Editing a nanobody against Listeria YuzD

A phenylalanine stands out on one face of the Listeria disulfide oxidoreductase YuzD. It sits in a loop, near a cysteine-bearing loop and a glutamate-rich helix. The structures and binding effects described here were all computed, and none was tested experimentally.

Target sequence: MDRKVGNKMTEAVTIYVYGSSIPCASCVGAPSSKETEEWLRAAIRRKFPEQSFRVTYVDIFDPPNQQETRQLAEKIVEEDYIYPVIVVDNEVVAEGNPRLKDIYAIMLDRGYIAQPS

Starting nanobody: QVQLQESGGGLVQPGGSLRLSCAASGSTSGILAMGWYRQVPGKERELVATITSGGRTSFADSARGRFTISRGNAKNTVYLQMNNLKPEDTAVYYCWSIDRSGGLEQTWGQGTQVTVSS

Co-folded model of the target and the binder:
Amino acid sequence: MDRKVGNKMTEAVTIYVYGSSIPCASCVGAPSSKETEEWLRAAIRRKFPEQSFRVTYVDIFDPPNQQETRQLAEKIVEEDYIYPVIVVDNEVVAEGNPRLKDIYAIMLDRGYIAQPS
Amino acid sequence: QVQLQESGGGLVQPGGSLRLSCAASGSTSGILAMGWYRQVPGKERELVATITSGGRTSFADSARGRFTISRGNAKNTVYLQMNNLKPEDTAVYYCWSIDRSGGLEQTWGQGTQVTVSS
Repeated sequence: MDRKVGNKMTEAVTIYVYGSSIPCASCVGAPSSKETEEWLRAAIRRKFPEQSFRVTYVDIFDPPNQQETRQLAEKIVEEDYIYPVIVVDNEVVAEGNPRLKDIYAIMLDRGYIAQPS
Repeated sequence: QVQLQESGGGLVQPGGSLRLSCAASGSTSGILAMGWYRQVPGKERELVATITSGGRTSFADSARGRFTISRGNAKNTVYLQMNNLKPEDTAVYYCWSIDRSGGLEQTWGQGTQVTVSS
């Protein structure tokens, strides 16, 4: 689906979930960051079934060899962020488990069409 | 460049304790975190515990409440105290570190065997 007028292609939103397979000390009782990534992908797919998107997990202790990803992973480790850390368009949008309403608002702002139920 | 050397593995009965040690040498001033992974043959390595340069710790659910991780006075040695050991804890334990050289370089030790058996 082309969400822009003219010759430009609309890019699918990519949501990055930075974290670890184990919870940080202050995160006892919360889902792991990997579980959050899986849960978030399923929730967004159900809410916005007509348009593609990507949810990508980044292990902060073994990030991919990409400068922006490595820099944020280093910062998360060094500054003891609460993970998961949710990133859209290189901006942190949540620290800790995200609220779905906030993620849905971002998707709507990017032109995604929500399913009513 | 960082080098890691583990020690302290061995055979222990269920309910027993072991303390693993990991000594880091080389260019250690850039280390951001150290920790322990374990691997059972035929399975993927799993993260067990971490300690950051700021002293903050994290544990897998399987280890929480039974294991502690600490740093020695020289700060280049990390310890994993494993209490109330269970047969499920049997694995090769690898010390691991990340450092800021090259943008989060990983270093791994050679591994030390922990066997929990009657």

Numbering runs sequentially along each chain, not by an antibody scheme. Every edit was to the nanobody, and each step was compared with the baseline, the best design up to then. The starting design could not be placed reliably on the target.

Step 1 was Ser58Leu, swapping a small hydroxyl in CDR2, with no known contacts, for a branched hydrocarbon. It underperformed in silico and was dropped. The pose stayed uncertain, so contacts could not explain why.

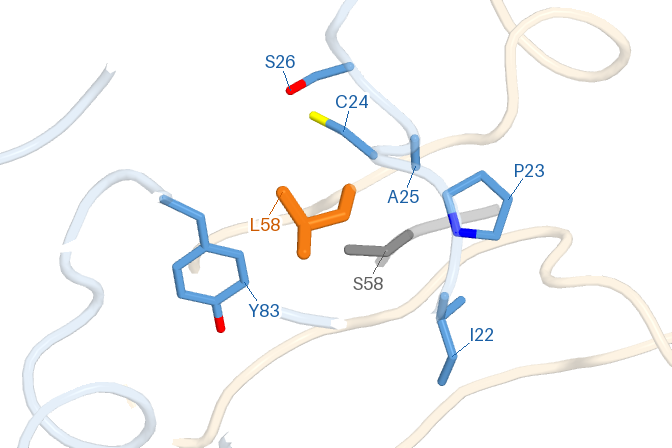
Ser58Leu near target residues Ile22 to Ser26 and Tyr83, with the old side chain gray, the new one orange and the target blue. These views use one predicted model apiece and draw its polar contacts as dashes; the description keeps to bonds found in a majority of the models.

Step 2, Thr57Glu, put a negative charge at the neighboring CDR2 position, also without an assigned partner. The modelled interaction was essentially unchanged and the pose still unsettled, so threonine stayed.

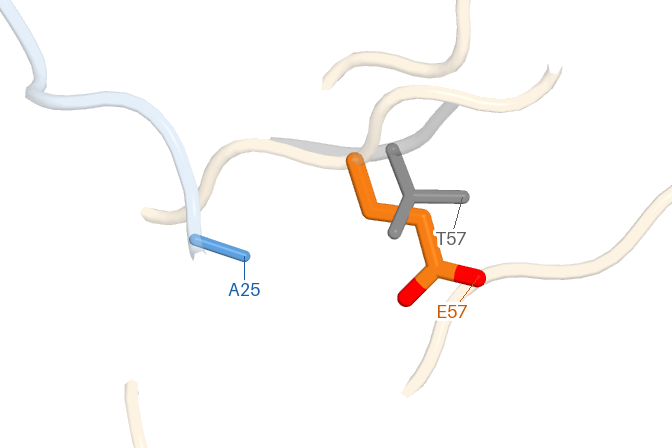
Thr57Glu with target Ala25.

Step 3, Gln106Leu, removed an amide from CDR3 whose contacts were unknown. The modelled interaction got weaker. Leucine cannot hydrogen-bond through its side chain, but without a credible complex that explanation was only a guess.

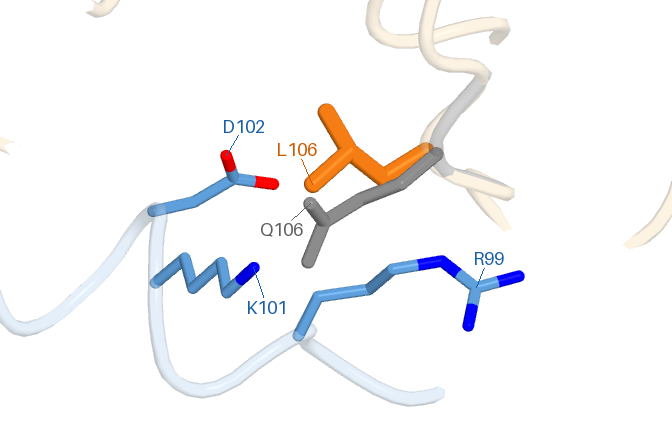
Gln106Leu with target Arg99, Lys101 and Asp102, the old binder overlaid on the new pose.

Step 4 combined Leu32Phe/Thr57Ile, adding hydrophobic bulk to CDR1 and CDR2 where neither residue had established contacts. The pair underperformed in silico. No dependable pose emerged, and the two effects could not be separated.

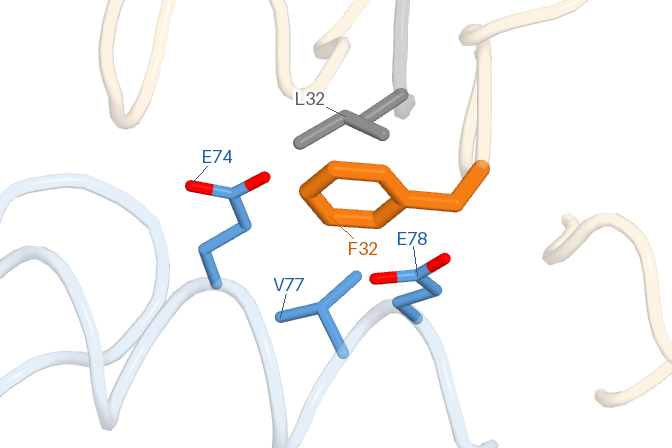
Leu32Phe with target Glu74, Val77 and Glu78.

Step 5, Ile98Glu, replaced a hydrophobic CDR3 residue, as yet unplaced on the target, with an acid. This weakened the modelled interaction, and the docking remained too doubtful to show a cause.

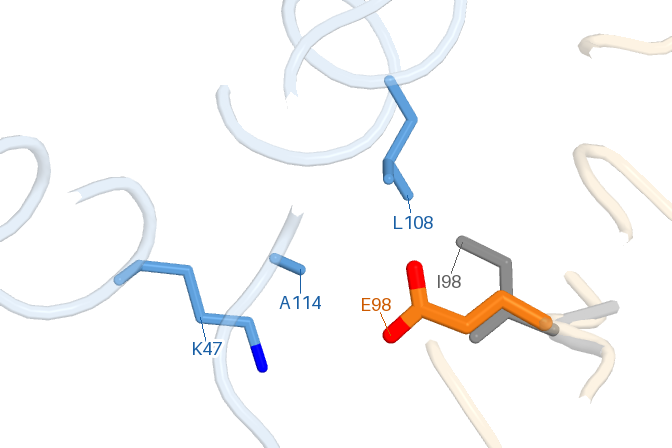
Ile98Glu with target Lys47, Leu108 and Ala114, the old binder overlaid on the new pose.

Step 6, Gln106Tyr, offered an aromatic ring in place of the still unpartnered glutamine. Like leucine, tyrosine underperformed in silico and left the binding mode unresolved.

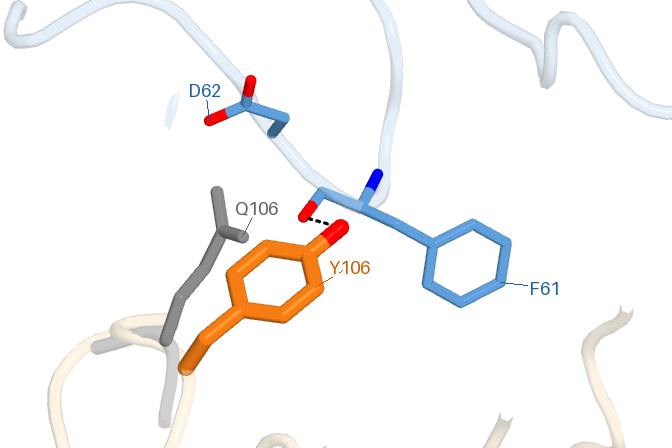
Gln106Tyr with target Phe61 and Asp62.

Step 7, Leu32Glu, introduced a charge in CDR1, where the leucine's contacts were undefined. The modelled interaction weakened. Repulsion from the target's acidic helix was conceivable, but the pose was too uncertain to confirm it.

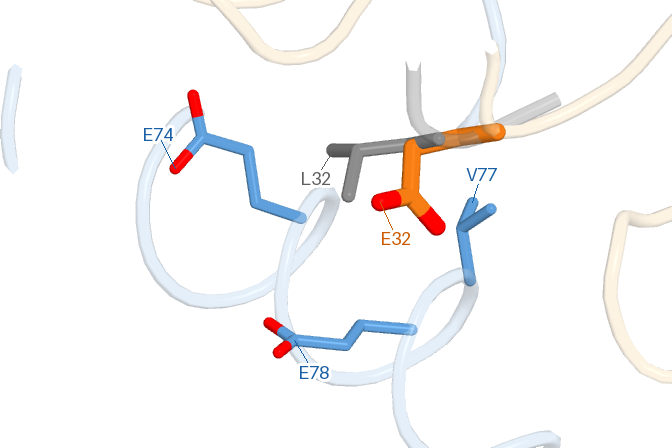
Leu32Glu with target Glu74, Val77 and Glu78.

Step 8, Ser58Leu/Arg100Lys, paired the CDR2 leucine with an exchange of basic residues in CDR3. Neither original residue had a known partner. The variant roughly tied the baseline in silico, again without a trustworthy pose, and was not kept.

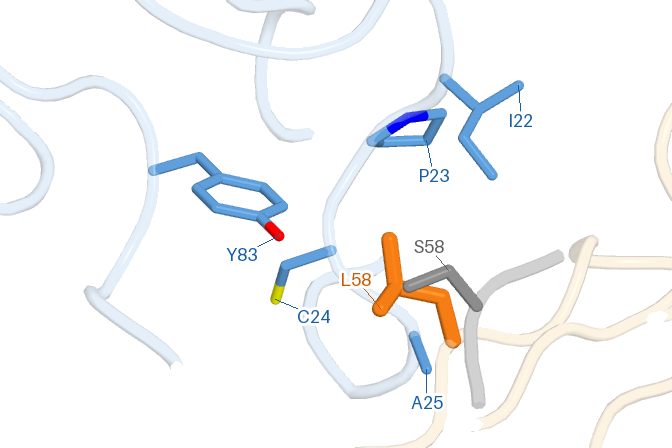
Ser58Leu with target Ile22 to Ala25 and Tyr83.

Step 9, Trp96Leu, shrank a large aromatic residue of unknown role at the base of CDR3. It underperformed in silico, with no usable contacts to interpret. The starting sequence remained the baseline.

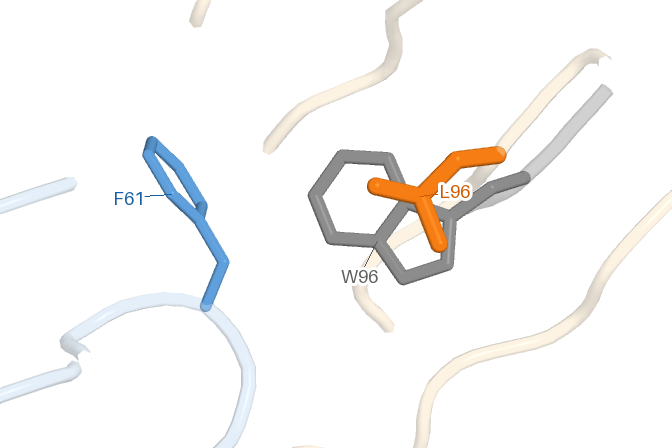
Trp96Leu with target Phe61.

Step 10, Ile98Asn, exchanged the unplaced CDR3 isoleucine for a small, neutral amide. The modelled interaction got much stronger, and this became the baseline. The nanobody now had a credible pose, in which Asn98 hydrogen-bonded to the backbone of target Phe61. That bond probably helped settle the docking, since isoleucine has no polar side-chain group to make it. Polarity alone was evidently insufficient: glutamate, longer and unable to donate a hydrogen bond when charged, had underperformed here.

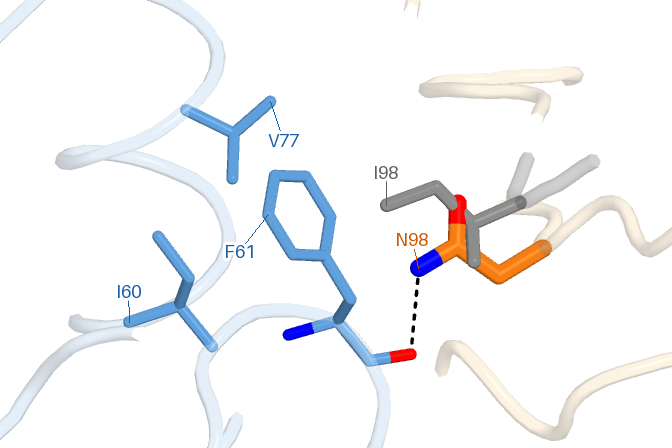
Ile98Asn with target Ile60, Phe61 and Val77.

Step 11 was Trp96Phe/Gln106Tyr. The nanobody's Trp96 lay against target Phe61, while its Gln106 hydrogen-bonded to that residue's backbone and touched target Asp62. The variant underperformed badly in silico and lost the defined pose. Disturbing both the ring packing and the backbone bond was a plausible cause, though neither edit was isolated on this baseline.

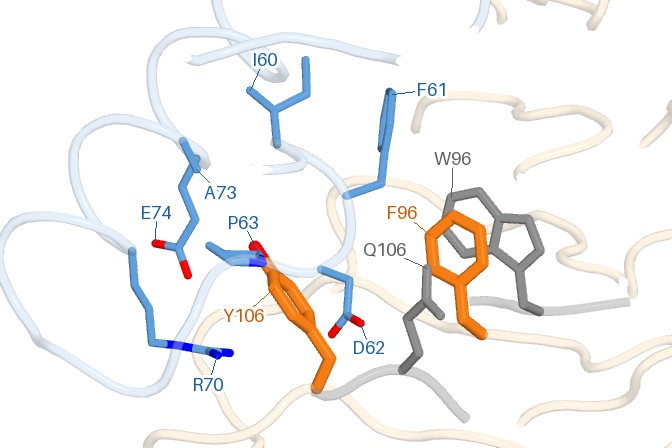
Trp96Phe/Gln106Tyr with target Ile60 to Pro63, Arg70, Ala73 and Glu74.

Step 12 was Phe59Leu/Glu105Lys. Phe59 in CDR2 only grazed target Ile22 and Pro23, and Glu105 in CDR3 made no lasting contact. The pair outperformed the baseline in silico, and both edits were carried forward. Leu59 brushed the same residues and Lys105 found no steady partner, so contacts did not explain the gain. The charge reversal might have suited this acidic site, but neither edit could be credited individually.

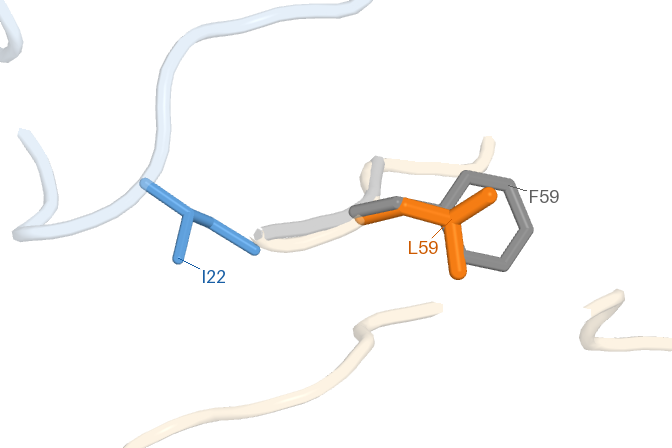
Phe59Leu with target Ile22.

Step 13 was Leu32Val/Leu104Arg. Leu32 rested on Glu74, Val77 and Glu78 of the target helix, and Leu104 on target Pro63 and Glu74. The modelled interaction became far weaker, and the nanobody could no longer be placed with confidence. Valine may have been too short, or arginine a poor substitute for nonpolar packing, or both. Even glutamates offer hydrocarbon stems for a leucine to lean on.

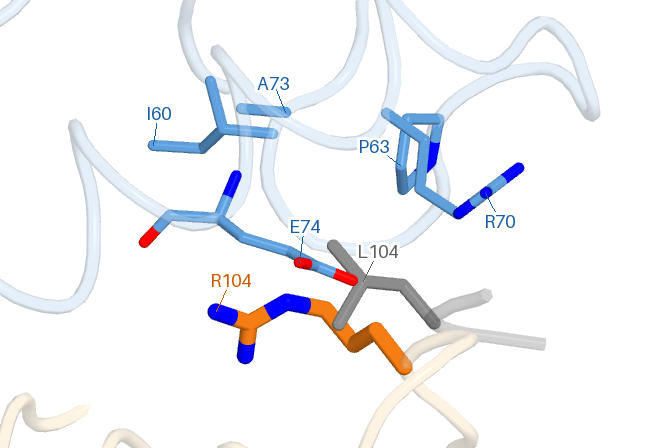
Leu104Arg with target Ile60, Pro63, Arg70, Ala73 and Glu74.

Step 14, Gly102His, added a side chain at a CDR3 position with no persistent target contact. The result was level with the baseline in silico, so glycine stayed. Histidine made no consistent contact either, suggesting that this position lay outside the interface.

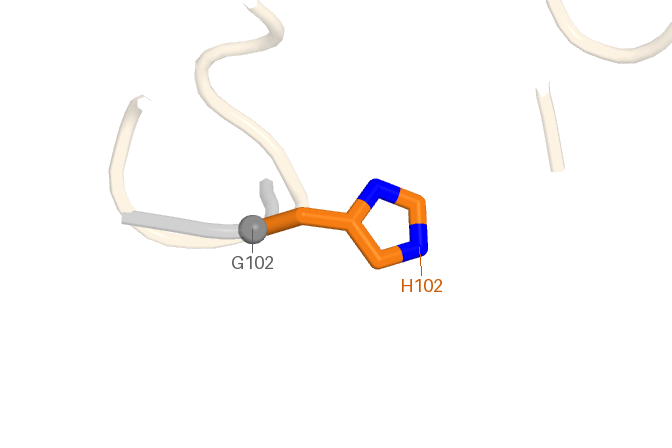
Gly102His, with no target residue near enough to draw.

Step 15 revisited Ser58Leu. In the current baseline, the serine touched target Ile22 and hydrogen-bonded to target Tyr83. The modelled interaction got stronger, and the edit was kept. Leu58 nestled against target Ile22, Pro23, Cys24, Phe61 and Tyr83. The nanobody's Thr57 and Leu59 gained backbone-to-backbone hydrogen bonds with target Ala25 and Pro23, respectively, and its Thr52 reached target Phe61, although its Arg56 lost a salt bridge to target Asp80.

Leucine probably filled a hydrophobic patch and seated CDR2 against the cysteine-bearing loop. The same edit had underperformed in step 1 and brought no gain as part of step 8, so its benefit apparently depended on the edits adopted since, perhaps because they established the pose.

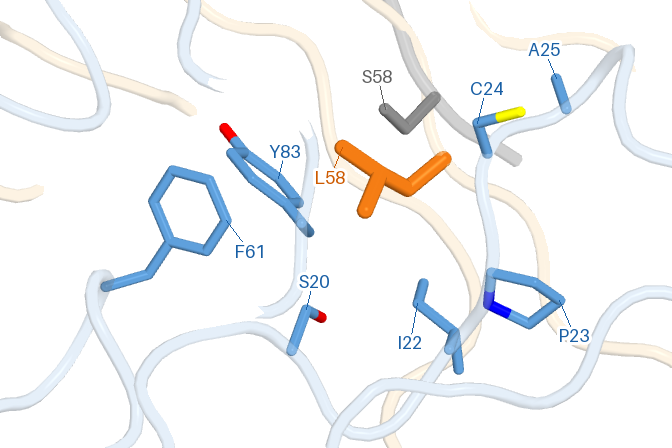
Ser58Leu with target Ser20, Ile22 to Ala25, Phe61 and Tyr83.

Step 16 was Arg56His in CDR2. The arginine hydrogen-bonded to the backbone of target Tyr81 and to target Tyr83, also lying against the latter. The modelled interaction barely moved, and arginine was retained. Histidine kept only the packing on Tyr83, which implied that those hydrogen bonds added little.

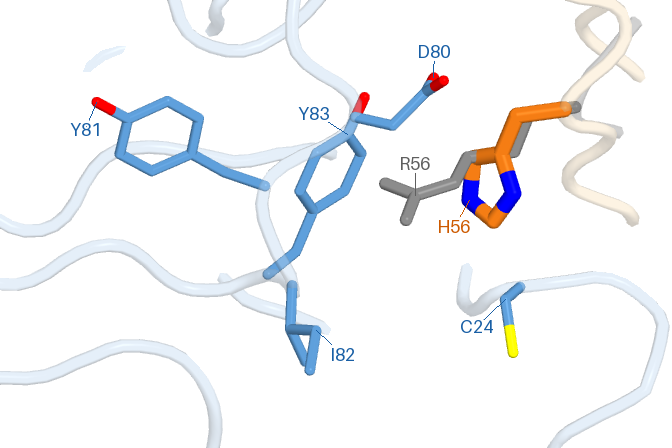
Arg56His with target Cys24 and Asp80 to Tyr83.

Step 17 was Leu59Phe/Gly103Trp. Leu59 shared a backbone hydrogen bond with target Pro23 and touched target Ala25, while Gly103 in CDR3 just skimmed target Arg70. The pair fell far below the baseline in silico, and no reliable pose survived. Tryptophan may have crowded the helix or distorted a turn that needed glycine. Phe59 had been compatible with docking earlier, but that was before Leu58 arrived, so either edit could have contributed.

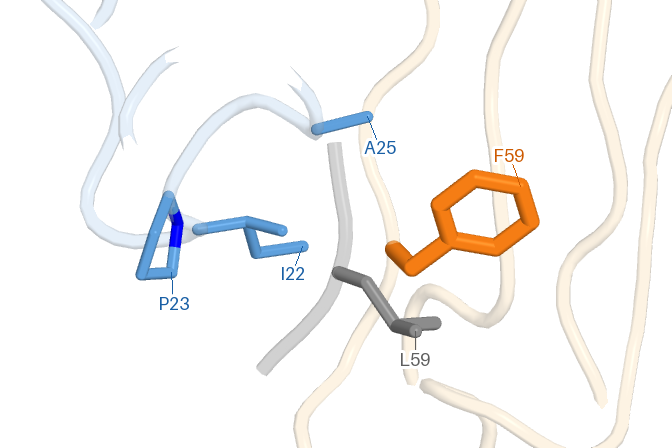
Leu59Phe with target Ile22, Pro23 and Ala25.

The best design overall came from step 15 and carried Ser58Leu/Phe59Leu/Ile98Asn/Glu105Lys. It far outperformed the start in silico, with a moderately confident predicted interface.

Final nanobody: QVQLQESGGGLVQPGGSLRLSCAASGSTSGILAMGWYRQVPGKERELVATITSGGRTLLADSARGRFTISRGNAKNTVYLQMNNLKPEDTAVYYCWSNDRSGGLKQTWGQGTQVTVSS

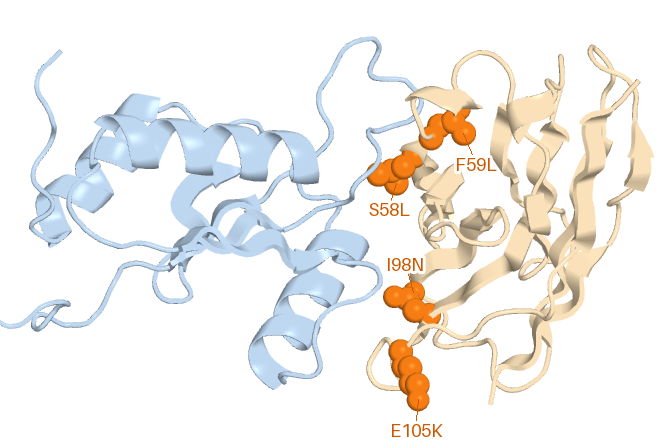
The whole final complex, with the target pale blue, the nanobody pale orange and side chains that differ from the start as orange spheres.

Taken together, the predictions favored a binder built around target Phe61. The nanobody's Ala33, Thr50, Thr52, Leu58 and Trp96 packed around that residue, while the neutral amides Asn98 and Gln106 bonded to its backbone. Along the target's Ile22 to Ala25 loop, the models favored leucine at binder position 58, once the other edits were in place, with backbone pairing from positions 57 and 59. On the target helix, the preferred design kept Leu32 and Leu104 for packing and Arg100 for salt bridges to target Glu74 and Glu78.

Binder positions 56 and 102 accepted histidine without predicted benefit. The predictions argued against an acid at 98 and against the tested replacements of Leu32, Trp96 and Gln106. Arginine at 104 and tryptophan at 103 also looked risky, though each was tried only alongside another edit.